The starting design is a 114-residue nanobody that rests its three CDR loops against ribosomal protein L7AE, a large-subunit protein from Eubacteriales. Every structure here is a prediction, and every effect on binding is inferred from how the modelled interface scores, with nothing measured.

The target sequence: MSENRIYSFIGLARKAGKVAAGDCAVESAIKRGKAACVILSEDASPNTEKKYLGICGAKGIPIIRFGARQRLGEILGKEMYSVIAVTDMGFASRIEEMIQDESNHDKLR

The starting nanobody: QVQLVESGGGLVQVGGSLRLSCVVSGSLGSIGPMGWYRQAPGKRREMVADIGFFGSTNYAGSVKGRFTISRDNAKKTSYLQMNNVKPEDTGVYYCRLKSVLDYWGQGTQVTVSS

This is the structural model for those sequences.
């Protein structure tokens, strides 16, 4: 259920016009200095992963692994997305926090 | 290659203070949540504290109010300030970077003595 909250919140960010989705849109957002963070799907290809690790590392942009390509596509109105950029600091901070909380559940026991 | 190098461990007296540092080095920088975990002999590795890129922090109940996590994104470094240490704080402390890949340091020993 926690993952569904994160997907829903990404959908809200998209409705607010604060998501760039897909390789071309994400690269453009990074070049324009608008990407507050990049989310890479857990099933992204090794080539896509290597590309965005390089770009984000060079630009100092946080990159976070979350979600499945198909689920990101469903929320954002396409078949699949391997990579998205969140272009608003408030949404990016909250999404990071939610992902942190999800991955930390087992460690709080 | 990405490497996490912990430093600052050692012997500290009960009630004392110690500051751990974790530097991310290699071709890919620190660009995500960082955390500190610890493991005492015979116990599971447990979360101590974590901090997001944007500064949001979480603490284990057993260290809240005594430990403070911080980070310097420009230096790709995370810090764990340990105050008022107790014998149960003894263990190996591991730095973690939760980026695209899950990176762990090799650990630094903290021993609390009376």
């Amino acid at each position: 259920m926690s993952e569904n909250r994160i997907y829903s919140f990404i959908g809200l960010a998209r409705k607010a016009g604060k998501v760039a989705a897909g390789d071309c849109a994400v690269e453009s957002a990074i070049k324009r200095g608008k990407a507050a963070c990049v989310i890479l799907s857990e099933d992204a290809s090794p080539n896509t992963e290597k590309k965005y690790l390089g770009i984000c590392g060079a630009k100092g942009i946080p990159i976070i692994r979350f979600g499945a390509r198909q689920r990101l596509g469903e929320i954002l109105g396409k078949e699949m997305y391997s990579v998205i950029a969140v272009t608003d600091m408030g949404f990016a901070s909250r999404i990071e926090e939610m992902i942190q909380d999800e991955s930390n559940h087992d460690k709080l026991r | 290659q990405v490497q996490l190098v912990e430093s600052g461990g050692g012997l500290v007296q009960v009630g004392g203070s110690l500051r751990l540092s974790c530097v991310v080095s290699g071709s890919l920088g620190s660009i995500g949540p960082m955390g500190w975990y610890r493991q005492a002999p015979g116990k599971r590795r447990e979360m101590v504290a974590d901090i997001g890129f944007f500064g949001s922090t979480n603490y284990a109940g057993s260290v809240k109010g005594r430990f403070t996590i911080s980070r310097d994104n420009a230096k790709k470094t995370s810090y764990l300030q340990m105050n008022n240490v107790k014998p149960e704080d003894t263990g190996v402390y591991y730095c973690r970077l939760k980026s695209v890949l899950d990176y762990w340091g090799q650990g630094t020993q903290v021993t609390v003595s009376s």

Numbering runs sequentially along each chain, without an antibody scheme. In CDR2, Phe53 and Phe54 lie against the target's Pro62 and hydrogen bond through their backbones to its Glu96. Pro33 of CDR1 meets the helix carrying that glutamate, while Val100 of CDR3 sits in a separate patch around the target's Leu53 and Ile63. This design is the first baseline, and any variant that scores above the baseline replaces it.

What does G52V/F54L do? The binder's Gly52 only grazes target Glu96 and Gln100, while its Phe54 nestles among target Pro62, Met89, Ala92, Ser93 and Glu96. Computed binding goes down sharply. The variant has no reliable pose, so there are no new contacts to read. Leucine may fill the ring's site poorly, or the branched valine may strain the loop, but the two effects cannot be separated.

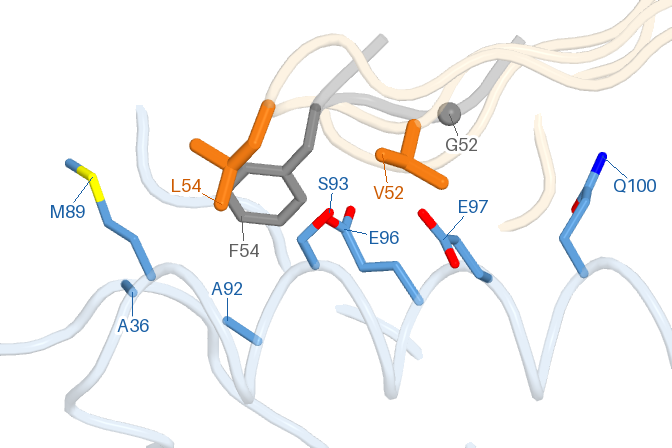
F54L and G52V beside target Ala36, Met89, Ala92, Ser93 and Glu96, with old side chains in gray, new ones in orange and target residues in blue. These views use one predicted model apiece and draw its polar contacts as dashes; the text counts only contacts that most of the models share.

How about L28I/F54I? It changes the same well-surrounded ring, along with CDR1's Leu28, which brushes target Leu53. This variant is predicted to bind worse. The nanobody docks differently, with Ile28 faintly touching target Gln100 and Ile54 faintly touching target Leu53. Since position 54 has left its site altogether, the phenylalanine plausibly helps set the original orientation.

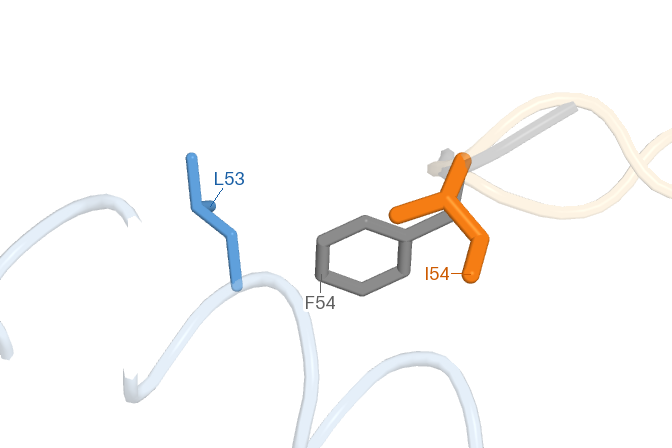
F54I near target Leu53, with the old binder laid onto the new pose.

What if a ring and a valine trade places, in F53V/V100F? The binder's Phe53 leans on target Pro62, and its Val100 contacts target Leu40, Glu49, Leu53, Ile63 and Arg65. The result scores far below the baseline, and no convincing complex emerges. Both main contact patches are altered at once, so either swap could be responsible.

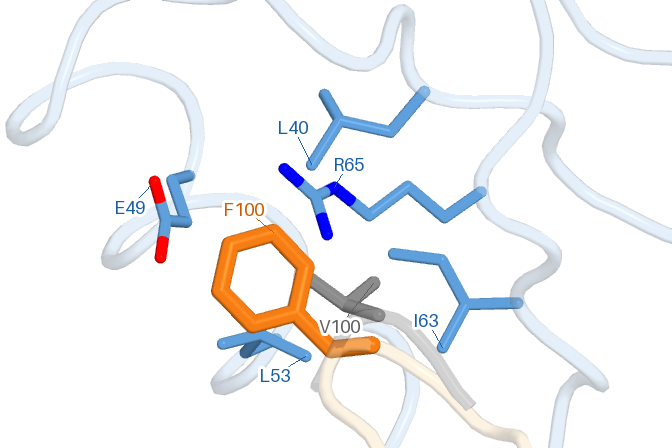
V100F among target Leu40, Glu49, Leu53, Ile63 and Arg65.

How does L28Y/F53I fare? It enlarges the residue skimming target Leu53 and replaces the ring on target Pro62. Predicted affinity decreases. Locally things look reasonable: Tyr28 settles against target Leu53, and Ile53 touches target Pro62, Ile64 and Glu96. However, the binder's Phe54 loses its contact with that proline and its backbone hydrogen bond to that glutamate. Disturbing this neighbour may cost more than the new contacts earn.

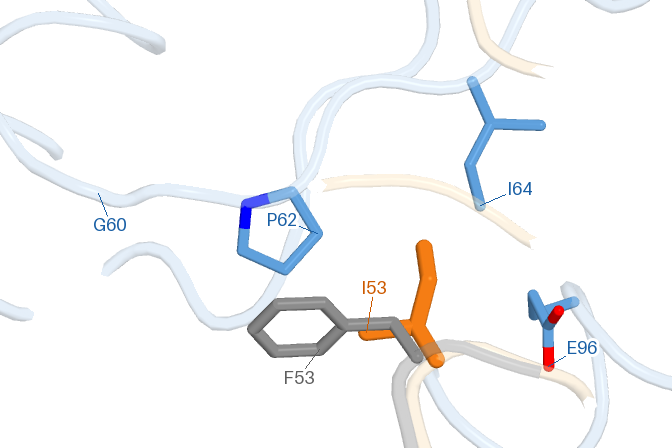
F53I with target Gly60, Pro62, Ile64 and Glu96.

And F53L alone, which exchanges the ring on target Pro62 for an aliphatic side chain? It is predicted to bind far worse, and it cannot be placed on the target with confidence. With only one swap, the loss belongs to position 53. Hydrophobicity is apparently not enough here, perhaps because a flat aromatic face fits especially well against a proline ring.

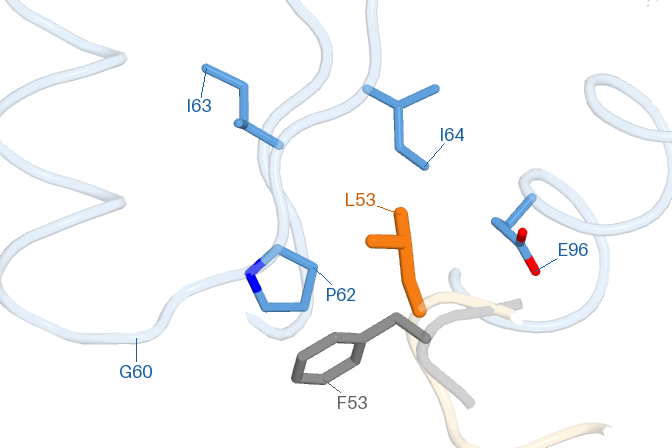
F53L with target Gly60, Pro62, Ile63, Ile64 and Glu96.

What comes of S30A/G52L? Ser30 in CDR1 has no lasting contact, and Gly52 sits just within reach of target Glu96 and Gln100. Computed binding goes up, and both swaps enter the baseline. Ala30 still has no steady partner, but Leu52 lies across target Glu96, Glu97 and Gln100. Such polar side chains have carbon stems that a leucine can cover. That packing is the likeliest source of the gain, though it is not tested alone, and it comes despite lost hydrogen bonds from the binder's Asp50 and Lys98.

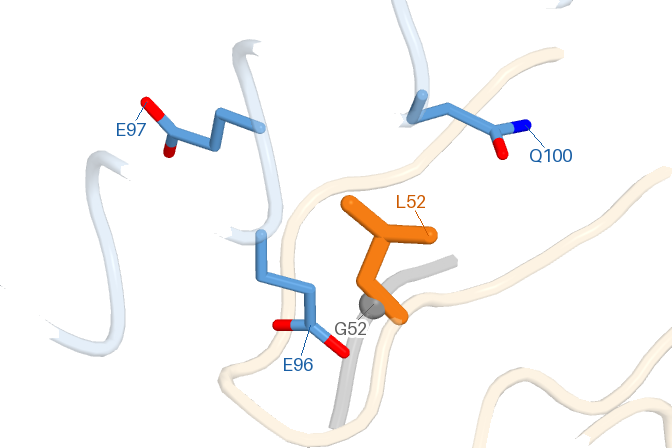
G52L with target Glu96, Glu97 and Gln100.

Does the extra methyl group of S99T matter? Ser99 in CDR3 hydrogen bonds to the backbone of target Ile63. The variant scores about level with the baseline and is not kept. Thr99 makes only glancing contact with target Leu53 and Ile63, which suggests that the serine's hydrogen bond contributes little.

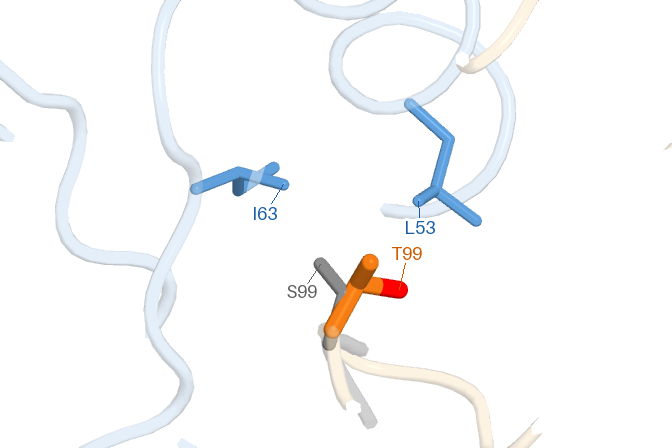
S99T with target Leu53 and Ile63.

What happens with F53V/F54G/V100P? The two rings cover target Pro62 and the adjoining helix, while the valine fills the patch around target Leu53 and makes a backbone hydrogen bond to target Arg65. Predicted affinity decreases steeply, leaving no trustworthy pose. Much of the packing surface is gone, and glycine and proline may also reshape the loops, so no single swap can be blamed.

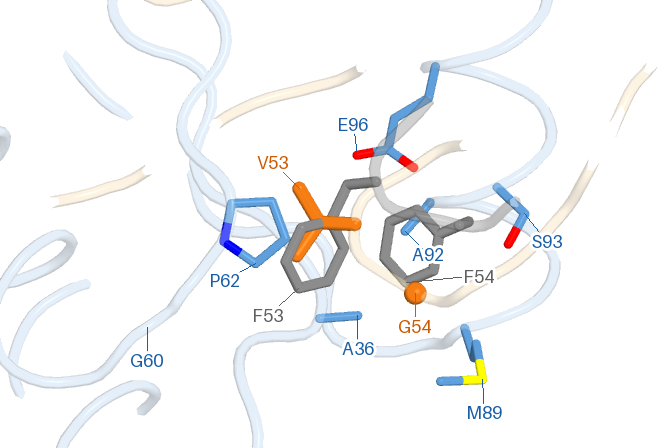
F54G and F53V with target Ala36, Pro62, Met89, Ala92 and Glu96.

What does a positive charge do in S56R? Ser56 in CDR2 touches target Glu97 and hydrogen bonds to it. This variant is predicted to bind far better and becomes the baseline. Arg56 still lies along that glutamate and extends to form a salt bridge with target Asp101. This stretch of the target's helix is acidic, so a long, positive side chain probably supplies both the reach and the charge it favors.

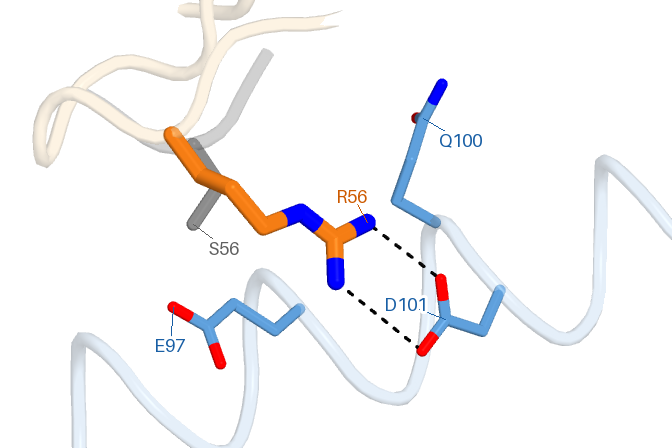
S56R with target Glu97, Gln100 and Asp101.

How does the interface respond to L101Y? Leu101 in CDR3 rests on target Leu53. Computed binding is essentially unchanged, and the baseline stands. Tyr101 keeps that contact and adds packing and a hydrogen bond with target Glu49, but the binder's Val100 loses touch with target Leu40. The gain and loss may cancel.

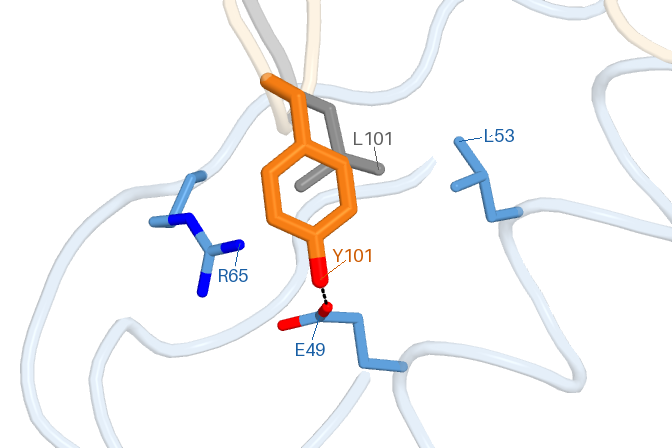
L101Y with target Glu49, Leu53 and Arg65.

What about V100F on its own? The valine sits among target Leu40, Glu49, Leu53, Ile63 and Arg65. Predicted affinity holds about steady, so valine stays. Phe100 touches the same residues plus target Ile64, but the backbone hydrogen bond to target Arg65 disappears, as does one between binder Ile31 and target Ile63. The patch seems to accept a ring without rewarding it. That points to F53V as the trouble in F53V/V100F, although the baseline has since changed.

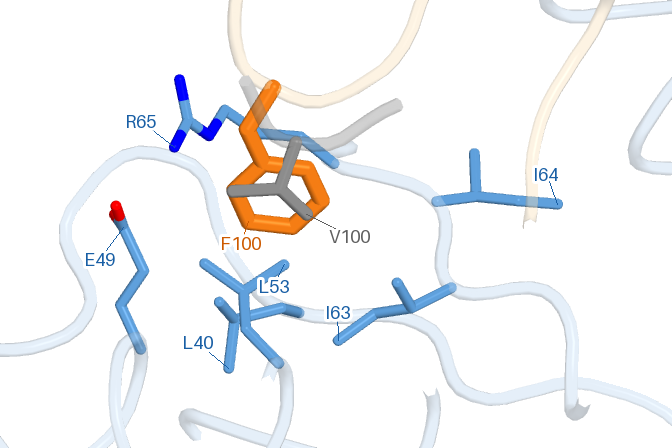
V100F with target Leu40, Glu49, Leu53, Ile63, Ile64 and Arg65.

Where does I31P/L101Y/D102E land? Ile31 in CDR1 contacts target Gly57, Gly60, Ile61 and Ile63, pairing backbones with the last. In CDR3, Leu101 lies on target Leu53 and Asp102 has no regular partner. The variant scores above the baseline, and all three swaps are carried forward. Pro31 gives up the backbone bond and fits against target Gly60, Ile61 and Pro62, Tyr101 again bonds to target Glu49, and Glu102 remains free. The binder's Ala30 now meets target Cys56, its Phe54 reaches target Ala36, and its framework Lys76 hydrogen bonds to the backbone of target Gly57. Since L101Y alone is neutral, proline reseating CDR1 is an attractive explanation, but no variant isolates it.

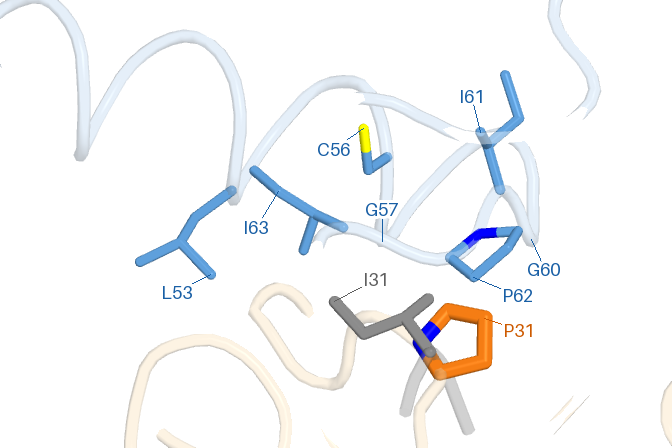
I31P with target Cys56, Gly57, Gly60, Ile61, Pro62 and Ile63.

What is the effect of S27Y/F53Y/Y101R? The binder's Ser27 skims target Gly54, Gly57 and Ala58, its Phe53 lies on target Pro62, and its Tyr101 engages target Glu49 and Leu53. Computed binding goes down. Each new residue finds a partner: Tyr27 meets target Leu53, Tyr53 adds a hydrogen bond to the backbone of target Gly60, and Arg101 forms a salt bridge with target Glu49. Yet the binder's Ala30 moves off target Cys56, and its Pro31 leaves target Gly60 and Ile61. Unseating CDR1 may outweigh the additions.

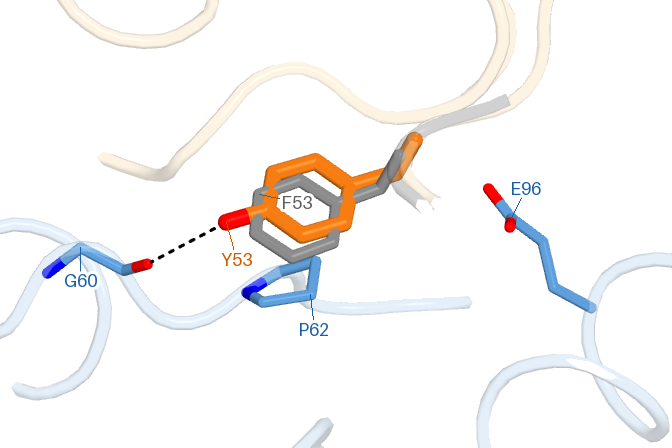
F53Y with target Gly60, Pro62 and Glu96.

How does F53R compare? The phenylalanine covers target Pro62, with its backbone bonded to the acidic target Glu96. The variant scores far below the baseline. Arg53 keeps the proline contact, forms a salt bridge with that glutamate and hydrogen bonds to the backbone of target Ala36. But the pose shifts, and CDR1 loses contacts with target Leu53, Cys56 and Gly60. Matching a charge apparently cannot replace the ring's role in positioning the nanobody.

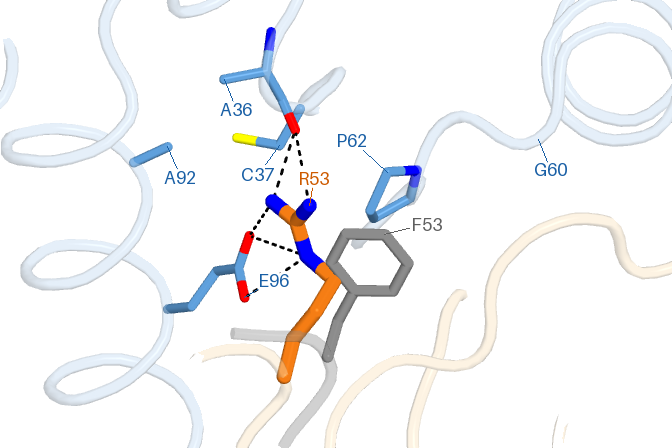
F53R with target Ala36, Cys37, Gly60, Pro62, Ala92 and Glu96.

What does S27L change? Ser27 lies at the rim of the interface, in light contact with target Gly54, Gly57 and Ala58. Predicted affinity decreases greatly. Leu27 finds no stable partner, and once more the binder's Ala30 loses target Cys56 while its Pro31 loses target Gly60 and Ile61. Both bulky replacements at 27 come with this rearrangement, suggesting that a small residue lets the loop sit properly, though the contacts do not fully explain so large a drop.

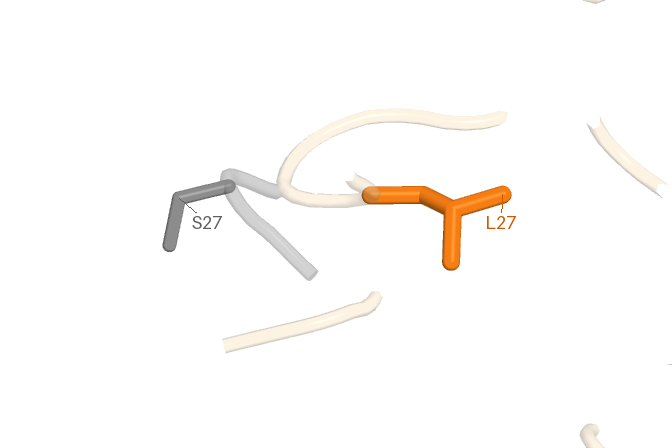
S27L with the old binder laid onto the new pose and no target residue close enough to be drawn.

What if serine returns, in R56S? The binder's Arg56 runs along target Glu97 and pairs with target Asp101. The variant is predicted to bind worse, so arginine stays. Ser56 recovers its hydrogen bond to the glutamate but cannot make the salt bridge, which supports the idea that the charge pair is what helps.

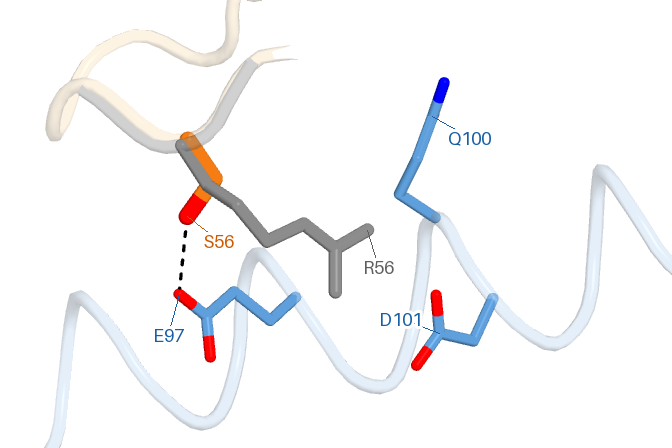
R56S with target Glu97, Gln100 and Asp101.

The best design overall carries S30A/I31P/G52L/S56R/L101Y/D102E. It is predicted to bind far better than the start, with a confidently modelled interface.

Its sequence: QVQLVESGGGLVQVGGSLRLSCVVSGSLGAPGPMGWYRQAPGKRREMVADILFFGRTNYAGSVKGRFTISRDNAKKTSYLQMNNVKPEDTGVYYCRLKSVYEYWGQGTQVTVSS

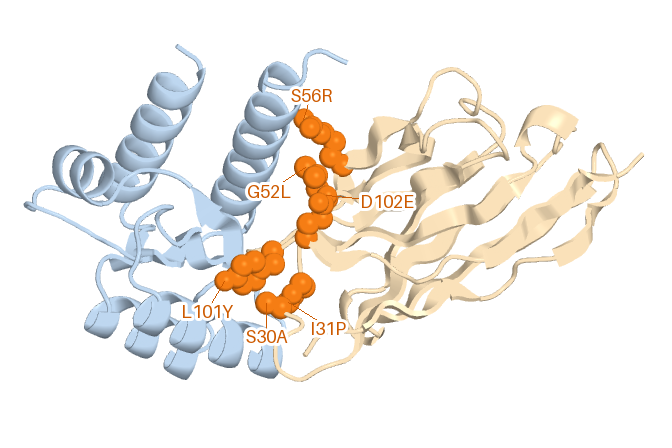
The whole final complex, with the target in pale blue, the binder in pale orange and the side chains that differ from the start as orange spheres.

For this target, the predictions favor an interface centred on CDR2. They prefer phenylalanine at binder positions 53 and 54, one on target Pro62 and the other between that proline and the helix bearing target Met89 and Glu96. Leucine at 52 appears to suit the helix surface, and arginine at 56, reaching target Asp101, is the best-supported single gain. In CDR1 they favor a compact loop, with Ser27, Ala30 and Pro31 fitting it to the target's stretch from Cys56 to Pro62. CDR3 is more forgiving, accepting valine or phenylalanine at 100 and leucine or tyrosine at 101 around target Leu53. The predictions argue against replacing either CDR2 phenylalanine, adding bulk at binder position 27, or gaining a hydrogen bond or salt bridge at the price of dislodging CDR1.